Target, an AraC-type arabinose-binding/dimerisation domain-containing protein from Balneolales (possibly a single domain of it): MAVRCEITYPSGDQFPERGILSETVHKNDHTALVVMHLAPGEELNEHTSKFPVWIQTMDGQGVLKTPTEEHEMRPGTWIFLNPSEEHAVYPSGDRILRFALVIMK

Starting design, a 90-residue minibinder: GSSEYIYIYAEKFEKDSLIITIKTPKQKSIQKFRISKNNPEGKELIKKLEKFEKKYGFKDEKKPVKISKKTDKDIVKILKDYFSDIGIPF

A model of the two together, with the target as the first chain:
Amino acid sequence: MAVRCEITYPSGDQFPERGILSETVHKNDHTALVVMHLAPGEELNEHTSKFPVWIQTMDGQGVLKTPTEEHEMRPGTWIFLNPSEEHAVYPSGDRILRFALVIMK
Amino acid sequence: GSSEYIYIYAEKFEKDSLIITIKTPKQKSIQKFRISKNNPEGKELIKKLEKFEKKYGFKDEKKPVKISKKTDKDIVKILKDYFSDIGIPF
């Protein structure tokens, strides 16, 4: 029987009001699905991922910066990062930036 | 050094989840983690953290628990085992 994960986000939801919320939707031995919420004015400062990751922007706007590139984050964009790629994420404007991380082990 | 320590407190124990705040010297923004009981690893982490909460009392955001990476290896390992997948190093 397959594992089923269901999650939705209310239209116009602005939680968290401050800081960053990391929400692990599902994880197992092969993958992790995480939803990140960055309040306006916050930043996810430079770090790397242990595993390859796809990032899909779900709501809001922002920028993902690497040492060599900047990538705009708009609802529906996909960004792929290798494990060694240092990156930071900056929300833009006055809305929460919400994106999914699909982590492949 | 300041990178030797992390600070944690549990903000909410909800029916199906736990929200925990982890502060490190390197992070510019406060980061919160929602851990769900809807998956086995989240459920196990919450059980382990509830045991440490009885010992440390980390439900008070005004008194976050100071965790030494060198001396509090039990809880550090538990946190690393769960969070290493999401690229949040301690």
């Amino acid at each position: 029987m397959a594992v089923r994960c269901e999650i939705t986000y209310p239209s116009g939801d602005q939680f968290p009001e401050r800081g960053i919320l990391s929400e692990t939707v599902h994880k197992n031995d092969h993958t992790a699905l995480v939803v990140m919420h960055l309040a306006p004015g916050e930043e996810l400062n430079e770090h790397t991922s242990k595993f390859p990751v796809w990032i899909q922007t779900m709501d809001g706007q922002g920028v993902l910066k690497t040492p060599t590139e900047e990538h705009e984050m708009r609802p529906g964009t996909w960004i792929f990062l290798n494990p060694s790629e240092e990156h930071a994420v900056y929300p833009s404007g006055d809305r929460i930036l919400r994106f999914a991380l699909v982590i492949m082990k | 050094g300041s990178s030797e320590y992390i600070y944690i407190y549990a903000e909410k124990f909800e029916k199906d989840s736990l929200i925990i705040t982890i502060k490190t010297p390197k992070q510019k923004s406060i980061q919160k983690f929602r851990i769900s009981k809807n998956n086995p690893e989240g459920k196990e982490l919450i059980k382990k953290l509830e045991k440490f909460e009885k010992k440390y009392g980390f439900k008070d955001e005004k008194k976050p628990v100071k965790i030494s990476k060198k001396t509090d290896k039990d809880i550090v390992k538990i946190l690393k085992d769960y969070f290493s997948d999401i690229g949040i190093p301690f």

The site comprised the target's strand residues Ile20 to Asn28, the loop around Glu42 to Asn45, and a patch including Val34, Phe51, Ile103 and Lys105. The binder met it with a loop and strand spanning residues 26 to 34, two helices and its C-terminal loop. All structures and binding effects here came from computation, not measurement.

## Trial 1

For the variant changing lysine 28 to valine and asparagine 39 to tryptophan, predicted affinity stayed level with the starting design, which remained the reference. Val28 kept a backbone hydrogen bond to target Asn45 but lost the salt bridge to target Glu43. Trp39 added packing on target Thr24, His26 and Lys27, possibly offsetting that loss.

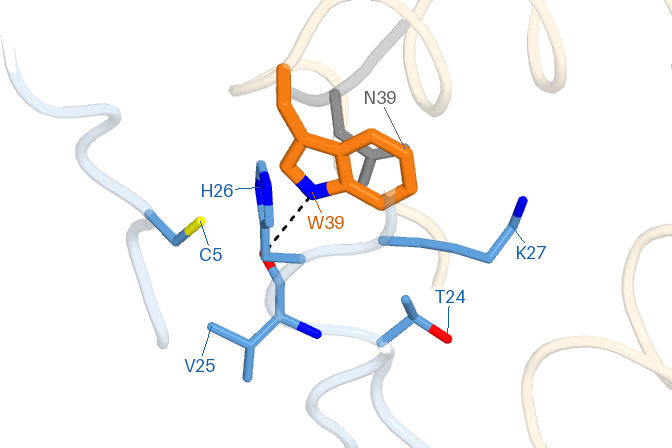
Asparagine 39 to tryptophan near target Thr24, His26 and Lys27, with the old side chain gray, the new one orange and target residues blue. Dashes in these pictures mark polar contacts in a single prediction; the discussion ignores those that don't recur across predictions.

## Trial 2

With glutamine 31 to isoleucine and lysine 32 to serine introduced, predicted affinity rose, and this became the reference. The strand's contacts were unchanged: residue 31 packed on target Ile20, and the backbone of residue 32 bonded to target Ile20 and Ser22. Isoleucine may be the better hydrophobic partner for Ile20, but neither substitution was tested alone.

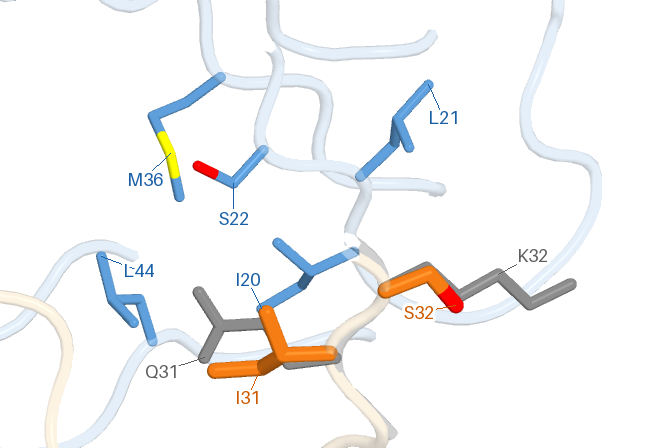
Glutamine 31 to isoleucine and lysine 32 to serine beside target Ile20, Leu21 and Ser22.

## Trial 3

The computed outcome of isoleucine 86 to glutamate was essentially no change, so the reference stood. Glu86 still touched target Val34 but no longer Ile103, and binder Asp85 lost its salt bridges to target Lys27 and Lys105. The contacts did not explain why these losses were tolerated.

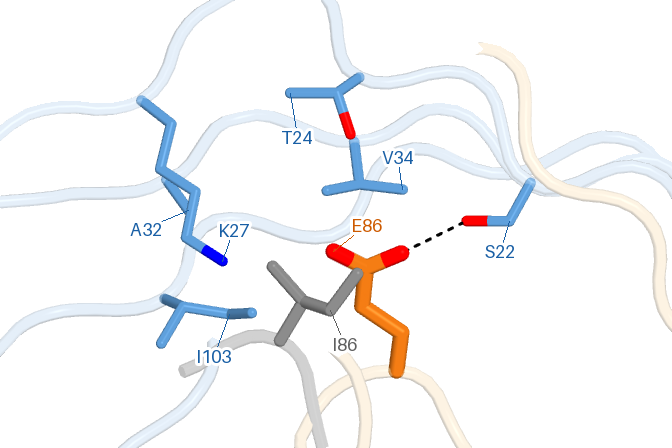
Isoleucine 86 to glutamate near target Lys27, Val34 and Ile103.

## Trial 4

For lysine 28 to arginine with serine 29 to asparagine, modelled affinity stayed level, and neither was kept. Arg28 formed its salt bridge with target Glu46 instead of Glu43, while Asn29 hydrogen-bonded to the backbone of target Asn45 in place of serine's bonds to Glu42 and Glu43. These new polar contacts may have compensated for lost backbone bonds from binder Lys26, Lys28 and Ile30.

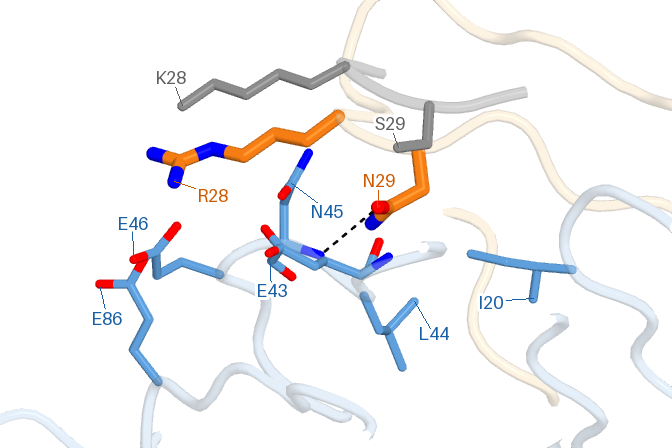
Lysine 28 to arginine and serine 29 to asparagine near target Glu43, Asn45 and Glu46, with the old binder laid onto the new pose.

## Trial 5

With glutamine 27 to threonine, isoleucine 30 to leucine and serine 32 to isoleucine introduced, predicted affinity fell sharply, and the variant was dropped. Thr27, like glutamine, only grazed target Asn45. Residues 30 and 32 kept their backbone bonds, and Ile32 added packing on target Leu21. Binder Asp85 stopped packing on target Lys105, which hardly explained so large a fall.

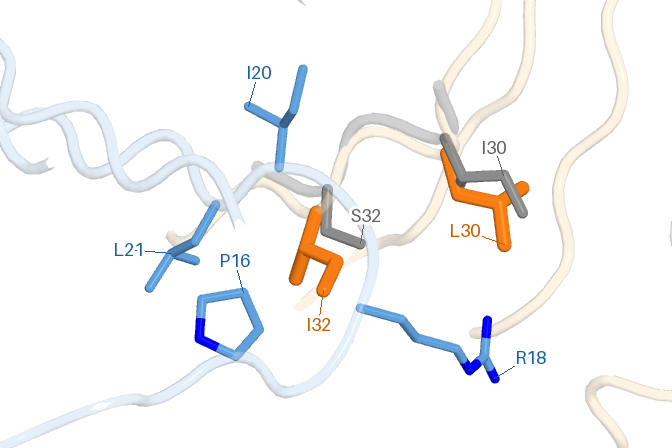
Isoleucine 30 to leucine and serine 32 to isoleucine near target Ile20 and Leu21.

## Trial 6

The outcome of isoleucine 78 to proline for predicted binding was little change, and it was not retained. Neither residue made steady target contact from the second helix, though binder Glu41 stopped packing on target Lys27. Proline often disrupts helices, but no clear cost appeared here.

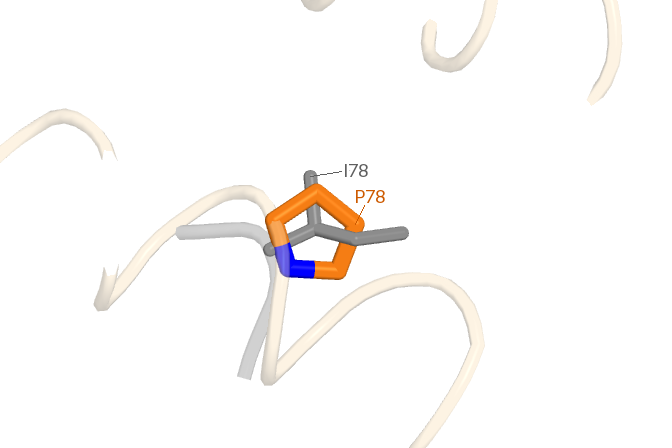
Isoleucine 78 to proline, with no target residue close enough to draw.

## Trial 7

For the serine 29 to arginine variant, computed affinity fell steeply, so serine stayed. Arginine gained a salt bridge to target Glu42 but gave up serine's hydrogen bonds to Glu42 and Glu43 and its packing on Ile20. Binder Lys28 also lost its hold on target Asn45, suggesting that the long side chain unsettled the loop.

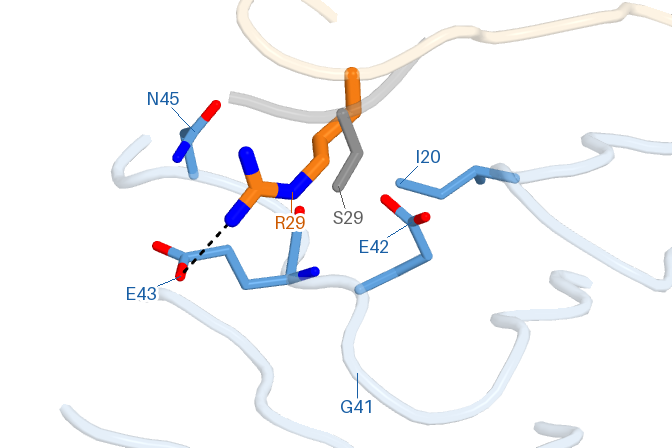
Serine 29 to arginine near target Ile20, Glu42, Glu43 and Asn45.

## Trial 8

With glutamine 27 to threonine introduced alone, predicted affinity fell, and glutamine stayed. Both residues only brushed target Asn45, but farther away binder Glu41 lost its salt bridge to target Lys27, and binder Tyr82 its packing there. The fall was smaller than in trial 5, implying that the substitutions at 30 or 32 had added to that loss.

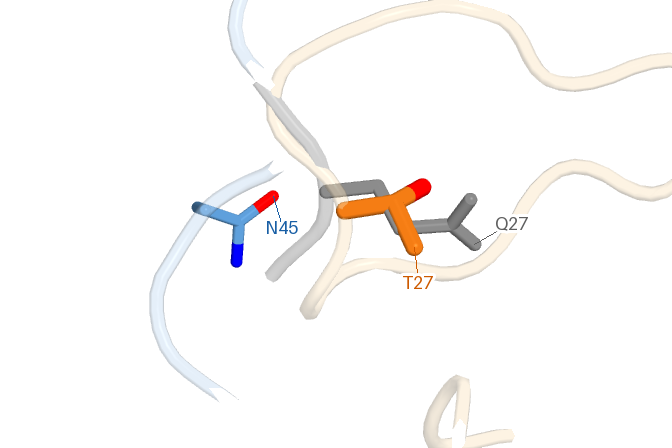
Glutamine 27 to threonine beside target Asn45.

## Trial 9

The modelled outcome of serine 29 to tyrosine with phenylalanine 33 to glutamine was weaker binding, and both were discarded. Tyr29 packed on target Asn45 without serine's hydrogen bonds, and binder Lys28 lost its salt bridge to target Glu43. Gln33 replaced packing on target Ser22 with a hydrogen bond. Bulk at 29 was again a plausible cause, though not isolated.

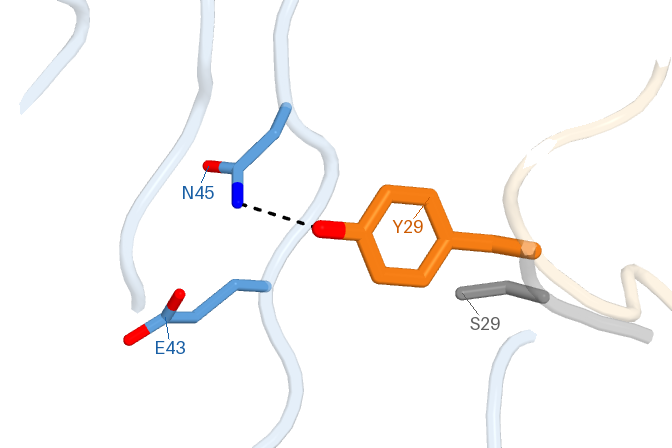
Serine 29 to tyrosine near target Glu43 and Asn45, with the old binder laid onto the new pose.

## Trial 10

For the lysine 12 to tryptophan variant, predicted affinity rose, making it the reference. Neither side chain made steady target contact from the binder's first strand, so the contacts left the gain unexplained.

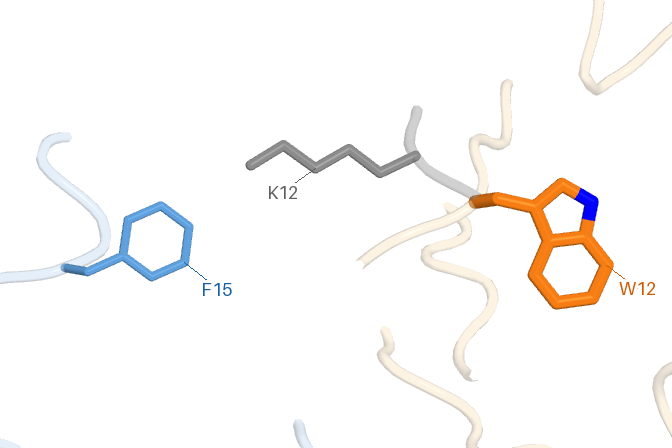
Lysine 12 to tryptophan, shown with target Phe15.

## Trial 11

With isoleucine 30 to methionine introduced, computed affinity fell, and isoleucine was retained. The backbone bond to target Ile20 survived, while packing on target Asn45 passed from binder Lys28 to Gln27. Isoleucine's beta-branching may help hold the chain extended, which would also fit the loss with leucine in trial 5.

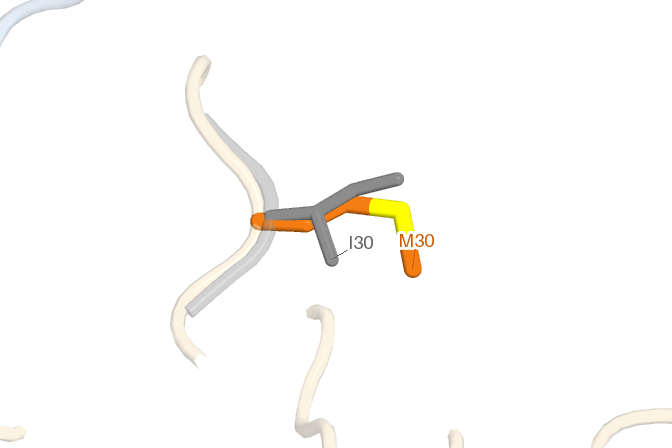
Isoleucine 30 to methionine, with no target residue near enough to show.

## Trial 12

The predicted outcome of phenylalanine 33 to histidine, glutamate 41 to aspartate and isoleucine 88 to valine was no real change, so the reference stood. His33 hydrogen-bonded to target Ser22, Asp41 still packed on target Lys27, and Val88 touched target Ser22 instead of Leu44. These fairly conservative changes seemed to trade contacts evenly.

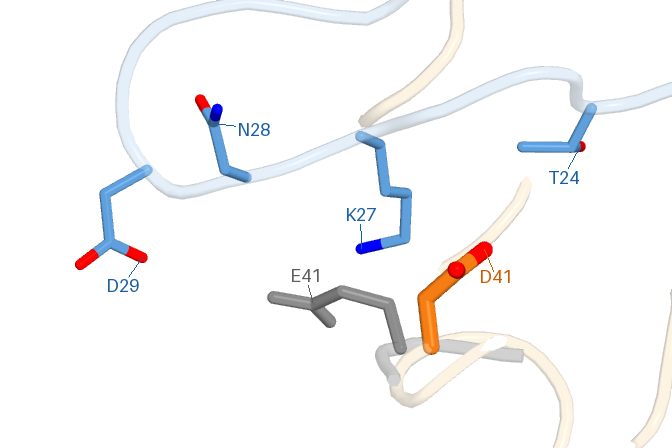
Glutamate 41 to aspartate near target Lys27, Asn28 and Asp29.

## Trial 13

For phenylalanine 33 to histidine, asparagine 39 to aspartate and glycine 87 to alanine, modelled affinity rose, and all three entered the reference. His33 packed on target Ser22 as phenylalanine had. Asp39 kept a hydrogen bond to target His26, added packing there, and bonded to the backbone of Lys27 instead of Val25. Ala87 packed on target Ser49, where glycine had made only glancing contacts nearby. A carboxylate may suit the histidine and lysine, and a methyl may fill a gap, but the credit could not be divided.

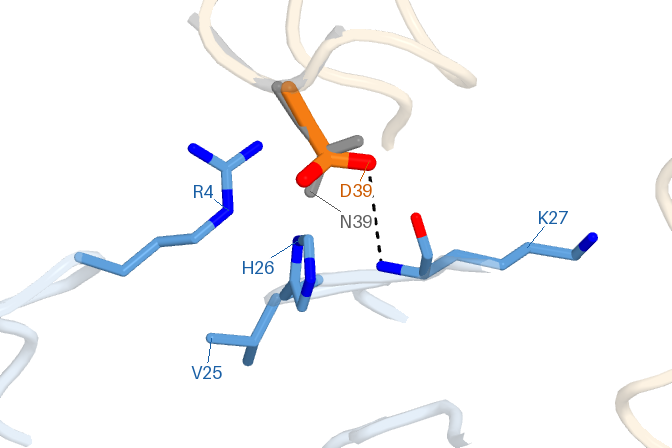
Asparagine 39 to aspartate beside target Val25, His26 and Lys27.

## Trial 14

With isoleucine 31 to glutamine, serine 32 to proline and isoleucine 86 to glutamate introduced, predicted affinity fell sharply, and the variant was dropped. No reliable bound arrangement emerged. Gln31 and Glu86 had each been compatible with binding in earlier models, making proline the likeliest cause. It lacks the amide hydrogen needed to pair fully with the backbone of target Ile20 and Ser22.

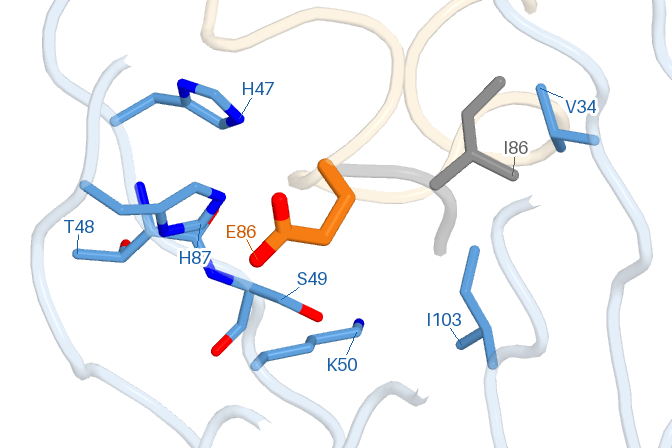
Isoleucine 86 to glutamate near target Val34 and Ile103, with the variant laid onto the earlier design's pose.

## Trial 15

The computed outcome of aspartate 85 to glutamate with alanine 87 to leucine was about even, and neither was kept. Glu85 preserved the salt bridges to target Lys27 and Lys105. Leu87 added a backbone bond to target His47 and packing on His47, Val53 and Leu101, while binder Tyr82 lost a backbone bond to target Lys27. The broader contact brought no net gain.

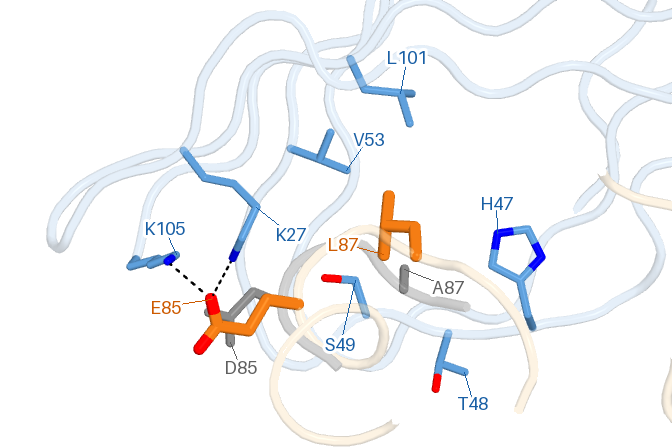
Aspartate 85 to glutamate and alanine 87 to leucine among target Lys27, His47, Val53, Leu101 and Lys105.

## Trial 16

For lysine 28 to tyrosine with alanine 87 to leucine, predicted affinity fell, so the reference stood. Tyr28 kept only the backbone bond to target Asn45, losing lysine's packing and its salt bridge to target Glu43. Leu87 made no steady target contact this time, suggesting that its earlier packing was not dependable.

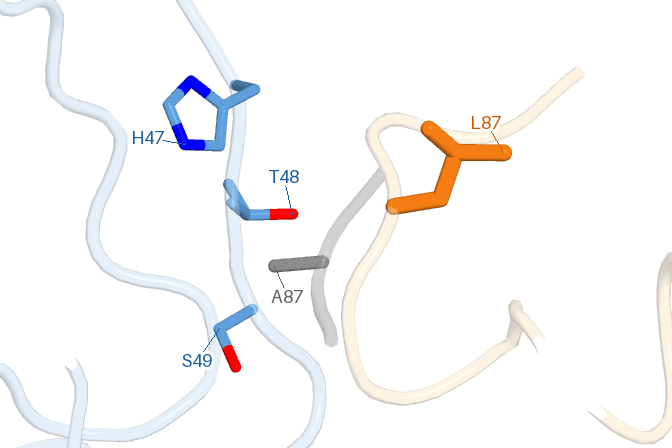
Alanine 87 to leucine near target His47, Thr48 and Ser49.

## Trial 17

With lysine 28 to leucine and histidine 33 to leucine introduced, modelled affinity dropped steeply, and both were discarded. Leu28 packed on target Glu43 and Asn45 but could form no salt bridge, and Leu33 scarcely reached target Ser22. Binder Lys26, Arg34 and Asp39 lost hydrogen bonds to target Asn45, Thr24 and His26 respectively, suggesting loosening along the interface.

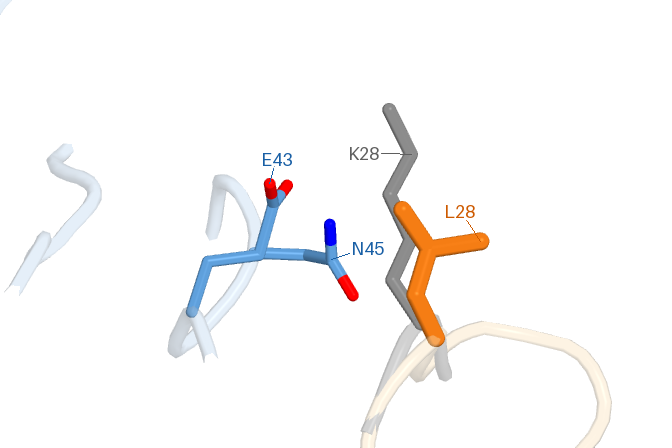
Lysine 28 to leucine beside target Glu43 and Asn45.

## Trial 18

The predicted outcome of lysine 28 to alanine, glutamate 41 to leucine and aspartate 85 to asparagine was a large loss, and none was kept. All three still packed on the target, but their salt bridges to its Glu43, Lys27 and Lys105 vanished, as did binder Asp39's contacts with target His26. Losing these charges together probably mattered, since some of the bridges had been expendable in trials 1 and 3.

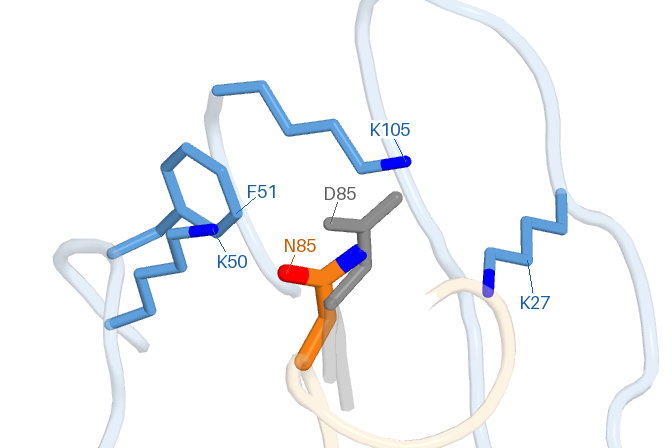
Aspartate 85 to asparagine near target Lys27, Phe51 and Lys105.

## The final design

The best design came from trial 13, with far stronger predicted binding than the start and a confidently modelled interface. It carried lysine 12 to tryptophan, glutamine 31 to isoleucine, lysine 32 to serine, phenylalanine 33 to histidine, asparagine 39 to aspartate and glycine 87 to alanine.

Final sequence: GSSEYIYIYAEWFEKDSLIITIKTPKQKSIISHRISKNDPEGKELIKKLEKFEKKYGFKDEKKPVKISKKTDKDIVKILKDYFSDIAIPF

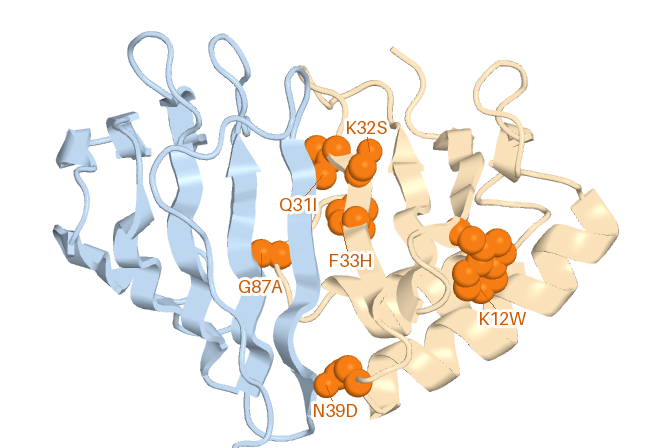
The whole final complex, with the target pale blue, the binder pale orange and side chains that differ from the start as orange spheres.

The predictions favored backbone pairing of binder residues 30 to 34 with target Ile20, Ser22 and Thr24, using isoleucine at 30, hydrophobic Ile31 with small Ser32, and a histidine or phenylalanine ring at 33. Against the target's acidic loop, they favored lysine at 28 and a compact hydrogen-bonding residue at 29, with Gln27 retained. Target His26, Lys27 and Lys105 were best met by acidic residues at binder positions 39, 41 and 85. Alanine at 87 sufficed against target Ser49, position 86 tolerated isoleucine or glutamate, and Trp12 helped without steady contact.

The predictions argued against threonine at 27, bulky residues at 29, methionine at 30, proline in the paired strand and removing several salt bridges at once. Extra hydrophobic contact was no guarantee of better predicted binding.